Substitutions in a minibinder against Aeropyrum pernix APE_0516.1

The starting design was a 75-residue minibinder that laid two strands and two helices against the UPF0113 protein APE_0516.1 from Aeropyrum pernix. All structures and binding outcomes here were predicted in silico, not measured.

Target sequence: MQGEEEGLSRYRLRPPTPREERLVEGFLRAIGFKVNPYAEGMTVLDPGGKFKEVFYLPWGLRRAVERLPLHYSAGLNLGSIGERGFRPSLHLARELAPLCGSPVKCIRLSPRGEKLFLYSRDVYGDNIASHTSGAALVVGSNGQPLGWGVGLSRDGLLIVKPLRDLGWYLRRGG

Starting design: MTLQEAKEIAKLILEDMIKQGADPKFIEALKILIENIDKNPELVEKKDIIDEETGKPAVSLFEKDLGFRVTIFEN

The binder's third strand paired backbone to backbone with the target between Pro69 and Asn77, and its first strand paired with target Tyr11 and Leu13. Its first helix covered target Leu68, Leu70 and Tyr72, while its second reached target Pro58 and Glu95. Each new design was compared with the template, meaning the best design up to that point.

E45K reversed the charge of binder Glu45, a first-strand residue with no steady target contact. Set against the template, the variant was predicted to be an equivalent binder. The lysine only grazed target Arg172, probably too peripheral a contact to matter, and it was not kept.

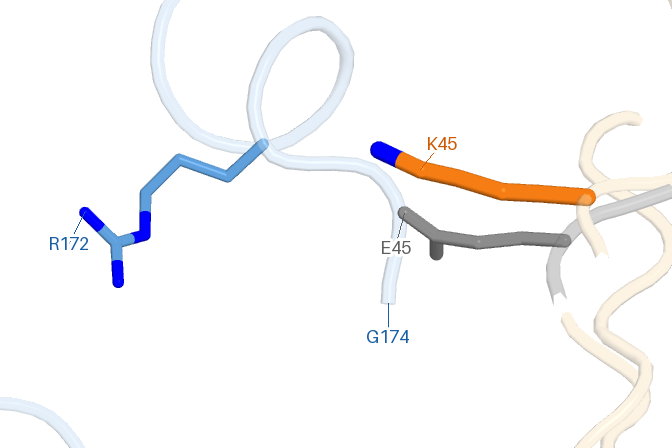
E45K near target Arg172 and Gly174, with the old side chain in gray, the new one in orange and target residues in blue. Only one of the repeated predictions is pictured each time, with dashes for its possible hydrogen bonds; only those that persist from model to model count as bonds in the text.

R69Y replaced binder Arg69, which lay against target Phe55 from the third strand and shared a backbone hydrogen bond with target Gly75. With this substitution, recognition was predicted to deteriorate. The tyrosine kept the backbone bond but left Phe55 for target Leu45 and Asn77, suggesting that its broad ring fitted the original site poorly.

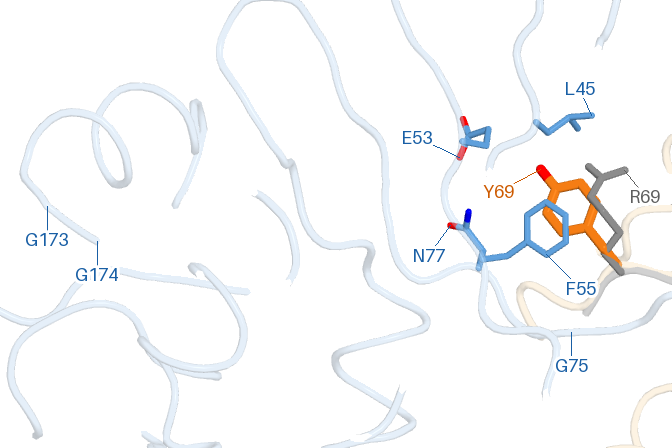
R69Y with target Leu45, Phe55, Gly75 and Asn77.

M17V shortened binder Met17, which rested on target Tyr72 from the first helix. The prediction classed it as affinity-reducing. Valine still reached Tyr72, but nearby binder Lys19 lost its salt bridge to target Glu66. A short, beta-branched residue may have altered how the helix sat.

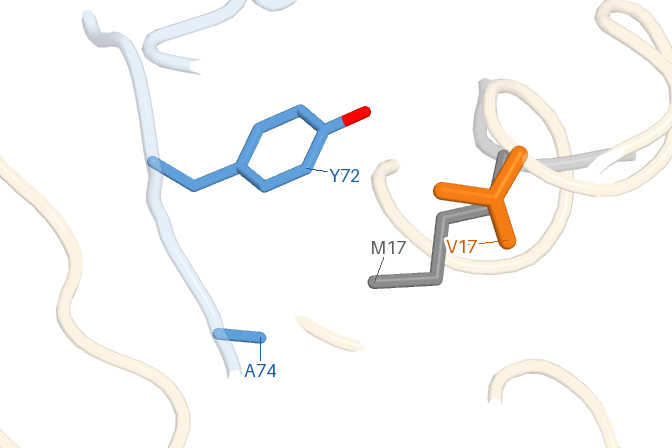
M17V with target Tyr72 and Ala74.

G55V added a side chain at binder Gly55, in the second strand, which made no lasting contact with the target. The variant was a far weaker binder in the model and could not be placed reliably. Contacts did not explain this, although the binder's fold may need a backbone shape that glycine adopts easily.

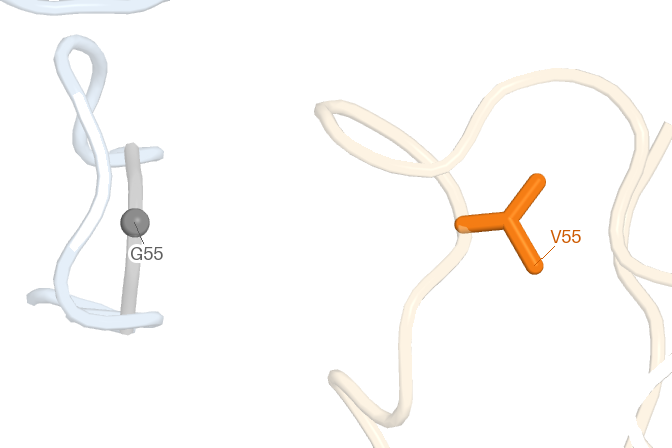
G55V, with the old binder laid onto the new pose and no target residue near enough to draw.

I9Y and K64D were made together. Binder Ile9, in the first helix, had touched target Leu70, and the backbone of binder Lys64, in a loop, had hydrogen-bonded to target His91. Predicted recognition deteriorated sharply, leaving no dependable binding mode. Either the added bulk or the reversed charge could have been responsible.

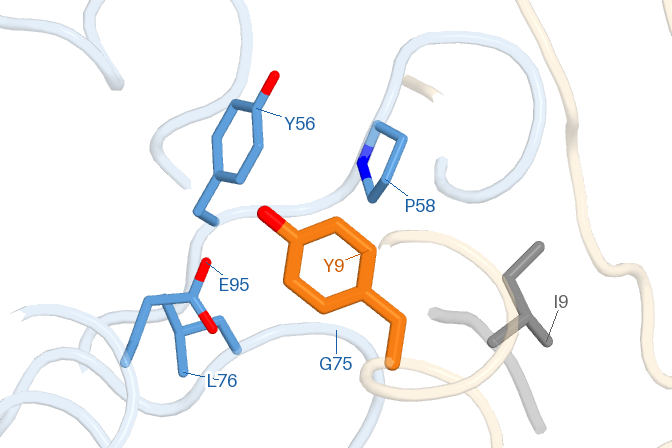
I9Y, with the old binder laid onto the new pose, near target Tyr56, Pro58, Leu76 and Glu95.

Q20K changed binder Gln20, a first-helix residue that lay against target Arg63 and hydrogen-bonded to it. The substitution was computed to be affinity-enhancing. Lysine gave up that bond and brought a like charge close to Arg63, so the contacts did not account for the gain. This design became the template.

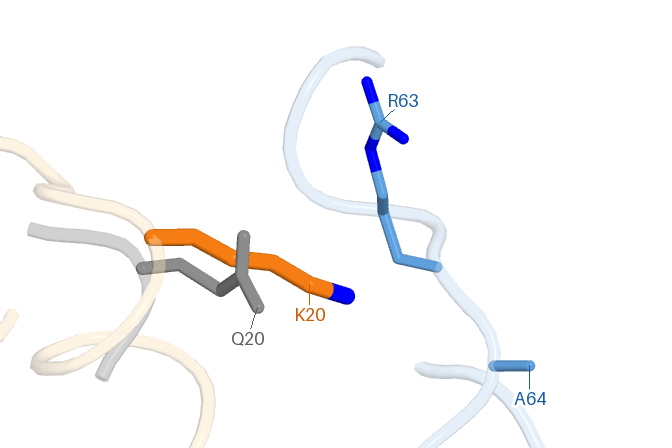
Q20K with target Arg63 and Ala64.

M17I put isoleucine in place of binder Met17, over target Tyr72. Against the new template, the variant was modelled as probably a weaker binder. Isoleucine still touched Tyr72, but neighboring binder Asp16 no longer packed there. As with valine, beta-branching may have suited this helical position less well than a flexible methionine.

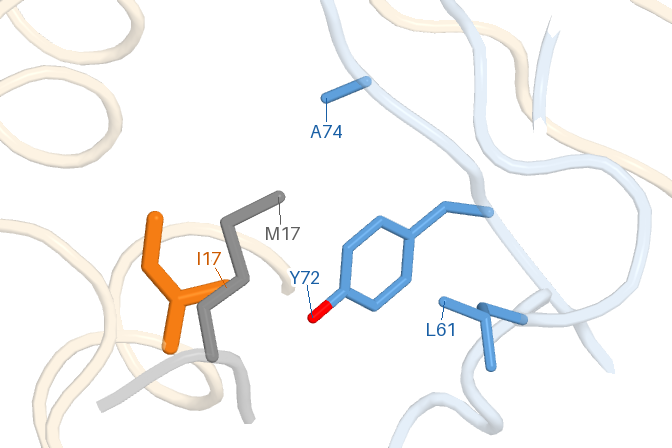
M17I with target Leu61, Tyr72 and Ala74.

F26Y and I49Y altered binder Phe26, which met target Pro58 from the second helix, and binder Ile49, which met target Tyr11 and Leu13 from the first strand. With both made, recognition was expected to worsen. Binder Tyr26 gained packing and a hydrogen bond to the backbone of target Tyr56, while binder Tyr49 traded Leu13 for target Ser9 and Pro47. The new contacts may not have repaid the cost of accommodating larger, more polar groups, but neither substitution was tested alone.

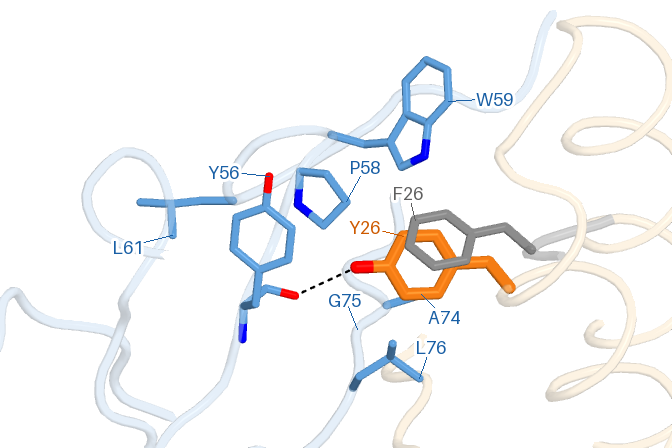
F26Y with target Tyr56, Pro58, Trp59, Gly75 and Leu76.

F73Q removed the ring of binder Phe73, in the third strand, from among target Leu13, Arg62, His71 and Tyr72. Its predicted class was affinity-enhancing. Glutamine kept only the backbone bond to His71, but binder Thr71 gained hydrogen bonds to target Ser73. Better bonding along the strand may have outweighed the loss of packing and of nearby salt bridges to target Arg62. The template now carried Q20K and F73Q.

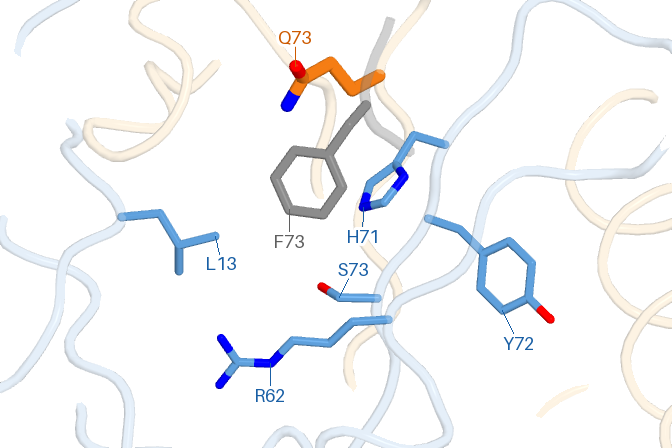
F73Q with target Leu13, Arg62, His71, Tyr72 and Ser73.

R69H replaced binder Arg69, which in this template lay on target Phe55 and formed a salt bridge with target Glu53. The variant was probably a weaker binder, according to the prediction. Histidine held the Phe55 contact but lost the salt bridge, and its short, polar ring seemingly offered little in return.

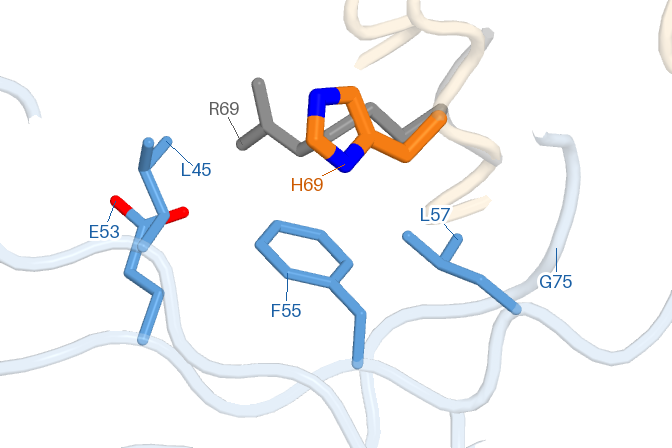
R69H with target Glu53, Phe55, Leu57 and Gly75.

R69M and Q73F exchanged that same arginine for methionine and restored phenylalanine at binder Gln73, which had held target His71 only through the backbone. Recognition was predicted to improve. Binder Met69 lost the salt bridge but lay across target Phe55 and Leu57, and binder Phe73 regained target Leu13 and Tyr72. Because this design differed from the earlier Q20K template only by R69M, its advantage over that one could be assigned to methionine, whose flexible, nonpolar chain likely suited the hydrophobic patch. It became the template, carrying Q20K and R69M.

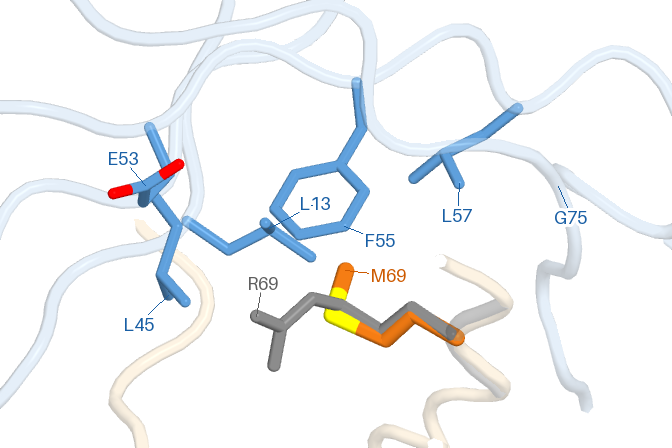
R69M with target Glu53, Phe55, Leu57 and Gly75.

K20E and E52V came as a pair. Binder Lys20 had by now settled on target Trp59 and bonded to the backbone of target Ala64, while binder Glu52, in a loop, formed a salt bridge with target Arg12 and touched target Arg14. The pair was computed to be affinity-neutral. Binder Glu20 made a salt bridge with target Arg63, and binder Val52 exchanged its own for packing along target Arg12 to Arg14. The effects may have cancelled or both been small, and neither substitution was kept.

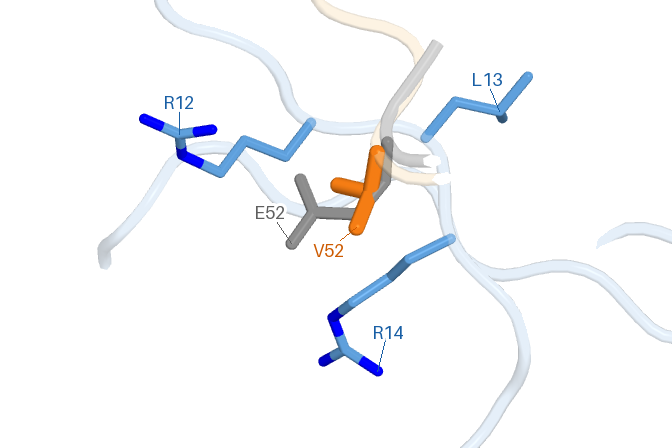
E52V with target Arg12, Leu13 and Arg14.

I50Y and E74H changed binder Ile50, which rested on target Arg10 from the first strand, and binder Glu74, which brushed target Pro69 to His71 from the third. The variant was modelled as an equivalent binder, so the template stood. Tyrosine added contact with target Arg12 and preserved the strand pairing, while histidine stayed marginal. At binder position 50, the backbone may have mattered more than the side chain.

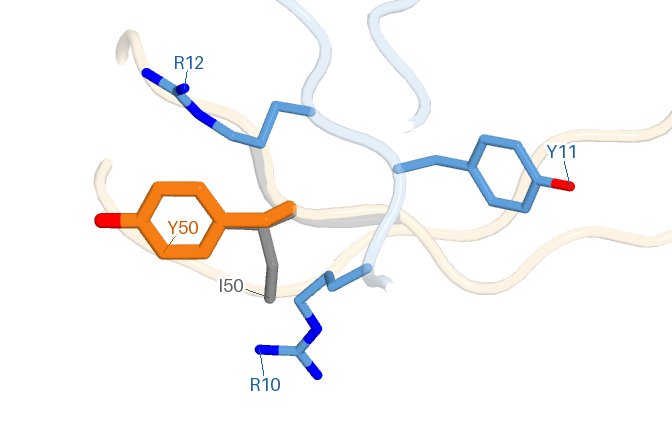
I50Y with target Arg10, Tyr11 and Arg12.

K47E reversed the charge of binder Lys47, a first-strand residue lying against target Tyr11. Predicted recognition declined. Glutamate kept that contact and added a hydrogen bond to the backbone of target Met1, so the local contacts gave no clear reason for the loss.

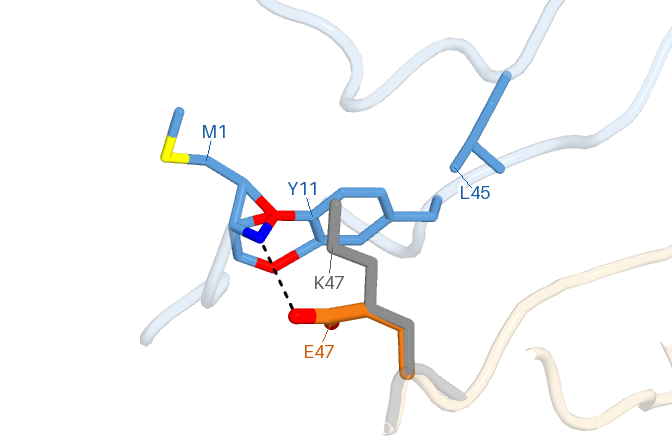
K47E with target Met1, Tyr11 and Leu45.

K64N changed binder Lys64, the loop residue whose backbone bonded to target His91. It was classed as strongly affinity-reducing in the prediction, and no trustworthy complex emerged. Both designs that replaced this lysine lost a defined pose, hinting that it supported the loop's shape or charge balance in a way its backbone contact did not reveal.

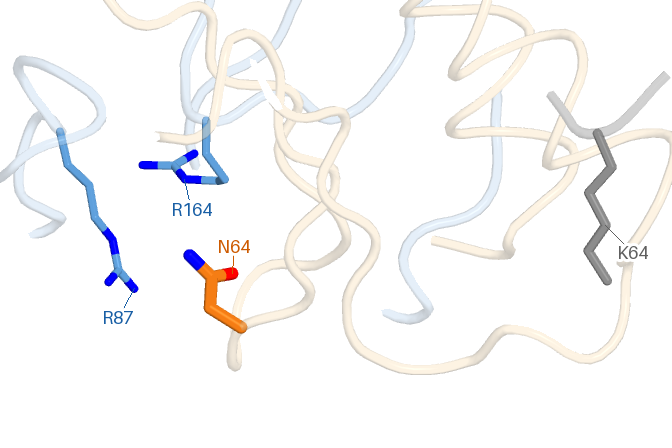
K64N, with the old binder laid onto the new pose, near target Arg87 and Arg164.

E52L and N75Q replaced binder Glu52, the partner of target Arg12, and the binder's terminal Asn75, which touched target Pro69, Leu70 and His71. Compared with the template, the variant was a weaker predicted binder. Leucine packed against Arg12 without the salt bridge, and glutamine lost both Leu70 and the backbone bond to Pro69. Fraying at the end of the strand pairing was plausible, though the two effects were not separated.

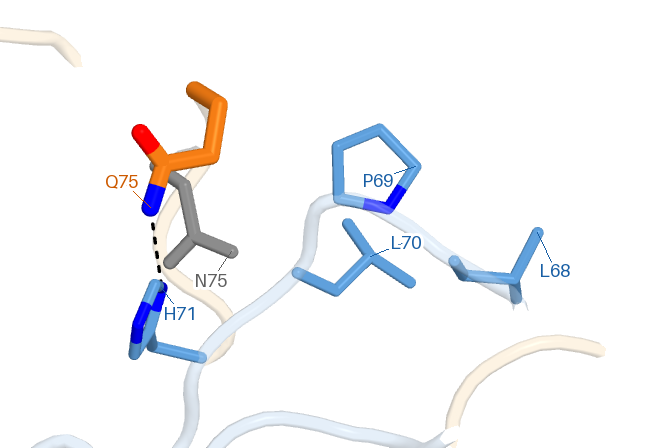
N75Q with target Leu68, Pro69, Leu70 and His71.

E52V and T71F changed binder Glu52, beside target Arg12, along with binder Thr71, whose third-strand backbone paired with target Ser73. With these substitutions, recognition was expected to deteriorate. The new ring reached target Leu13, Leu45, Phe55 and Leu57, while binder Ile49 lost its hold on target Tyr11 and Leu13. Crowding by the ring was a likely cause, but E52V, previously seen only alongside K20E, could have contributed.

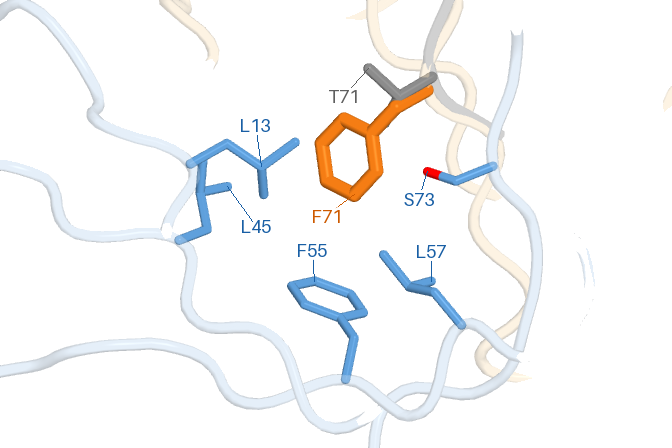
T71F with target Leu13, Leu45, Phe55, Leu57 and Ser73.

I13F enlarged binder Ile13, which sat on target Tyr72 from the first helix. The model classed it as affinity-reducing. Phenylalanine retained Tyr72 and also reached target Val65, so lost contact was not the explanation. The ring may have been too bulky for the helix to sit comfortably.

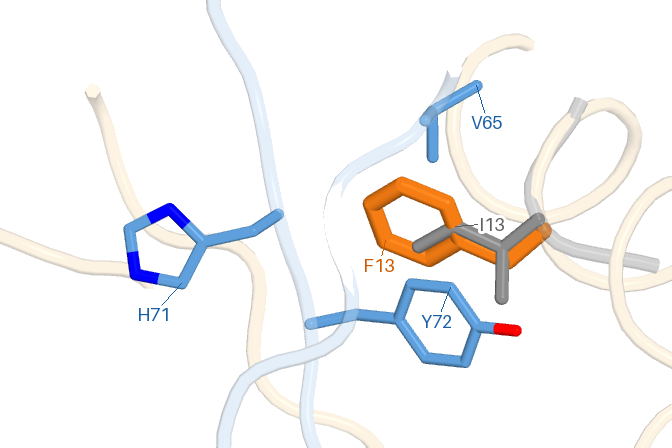
I13F with target Val65, His71 and Tyr72.

The best design overall carried Q20K and R69M, with F73Q having been adopted and then reversed. It was predicted to bind far better than the starting design, and its interface was modelled with confidence.

Final design: MTLQEAKEIAKLILEDMIKKGADPKFIEALKILIENIDKNPELVEKKDIIDEETGKPAVSLFEKDLGFMVTIFEN

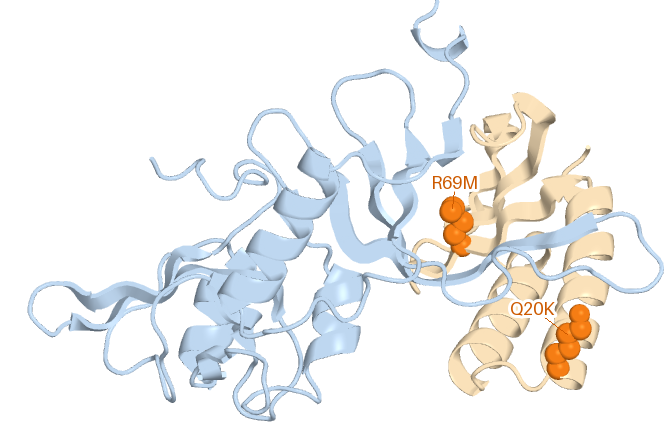
The final complex, with the target in pale blue, the binder in pale orange and the side chains changed by Q20K and R69M as orange spheres.

For this target, the predictions favored a binder built on backbone pairing: binder positions 67 to 75 along target Asn77 to Pro69, and binder positions 50 and 52 beside target Tyr11 and Leu13. On that frame they preferred a flexible, nonpolar methionine at binder position 69, over target Phe55 and Leu57, and lysine rather than glutamine at binder position 20, although a positive charge there was not shown to be necessary. Binder Ile13 and Met17 covered target Tyr72 and fared better than the replacements tried. Binder position 73 did not require a ring, since glutamine was preferred there alongside Arg69 and remained untested with Met69.

The predictions also favored keeping the binder's Lys47 and, above all, its Gly55 and Lys64, whose sparse contacts understated their importance. In the binder they weighed against rings at positions 13 and 69 and beta-branching at 17. Less certainly, because these came only in pairs, they disfavored tyrosine at 26 and 49, phenylalanine at 71, and the combination of leucine at 52 with glutamine at 75.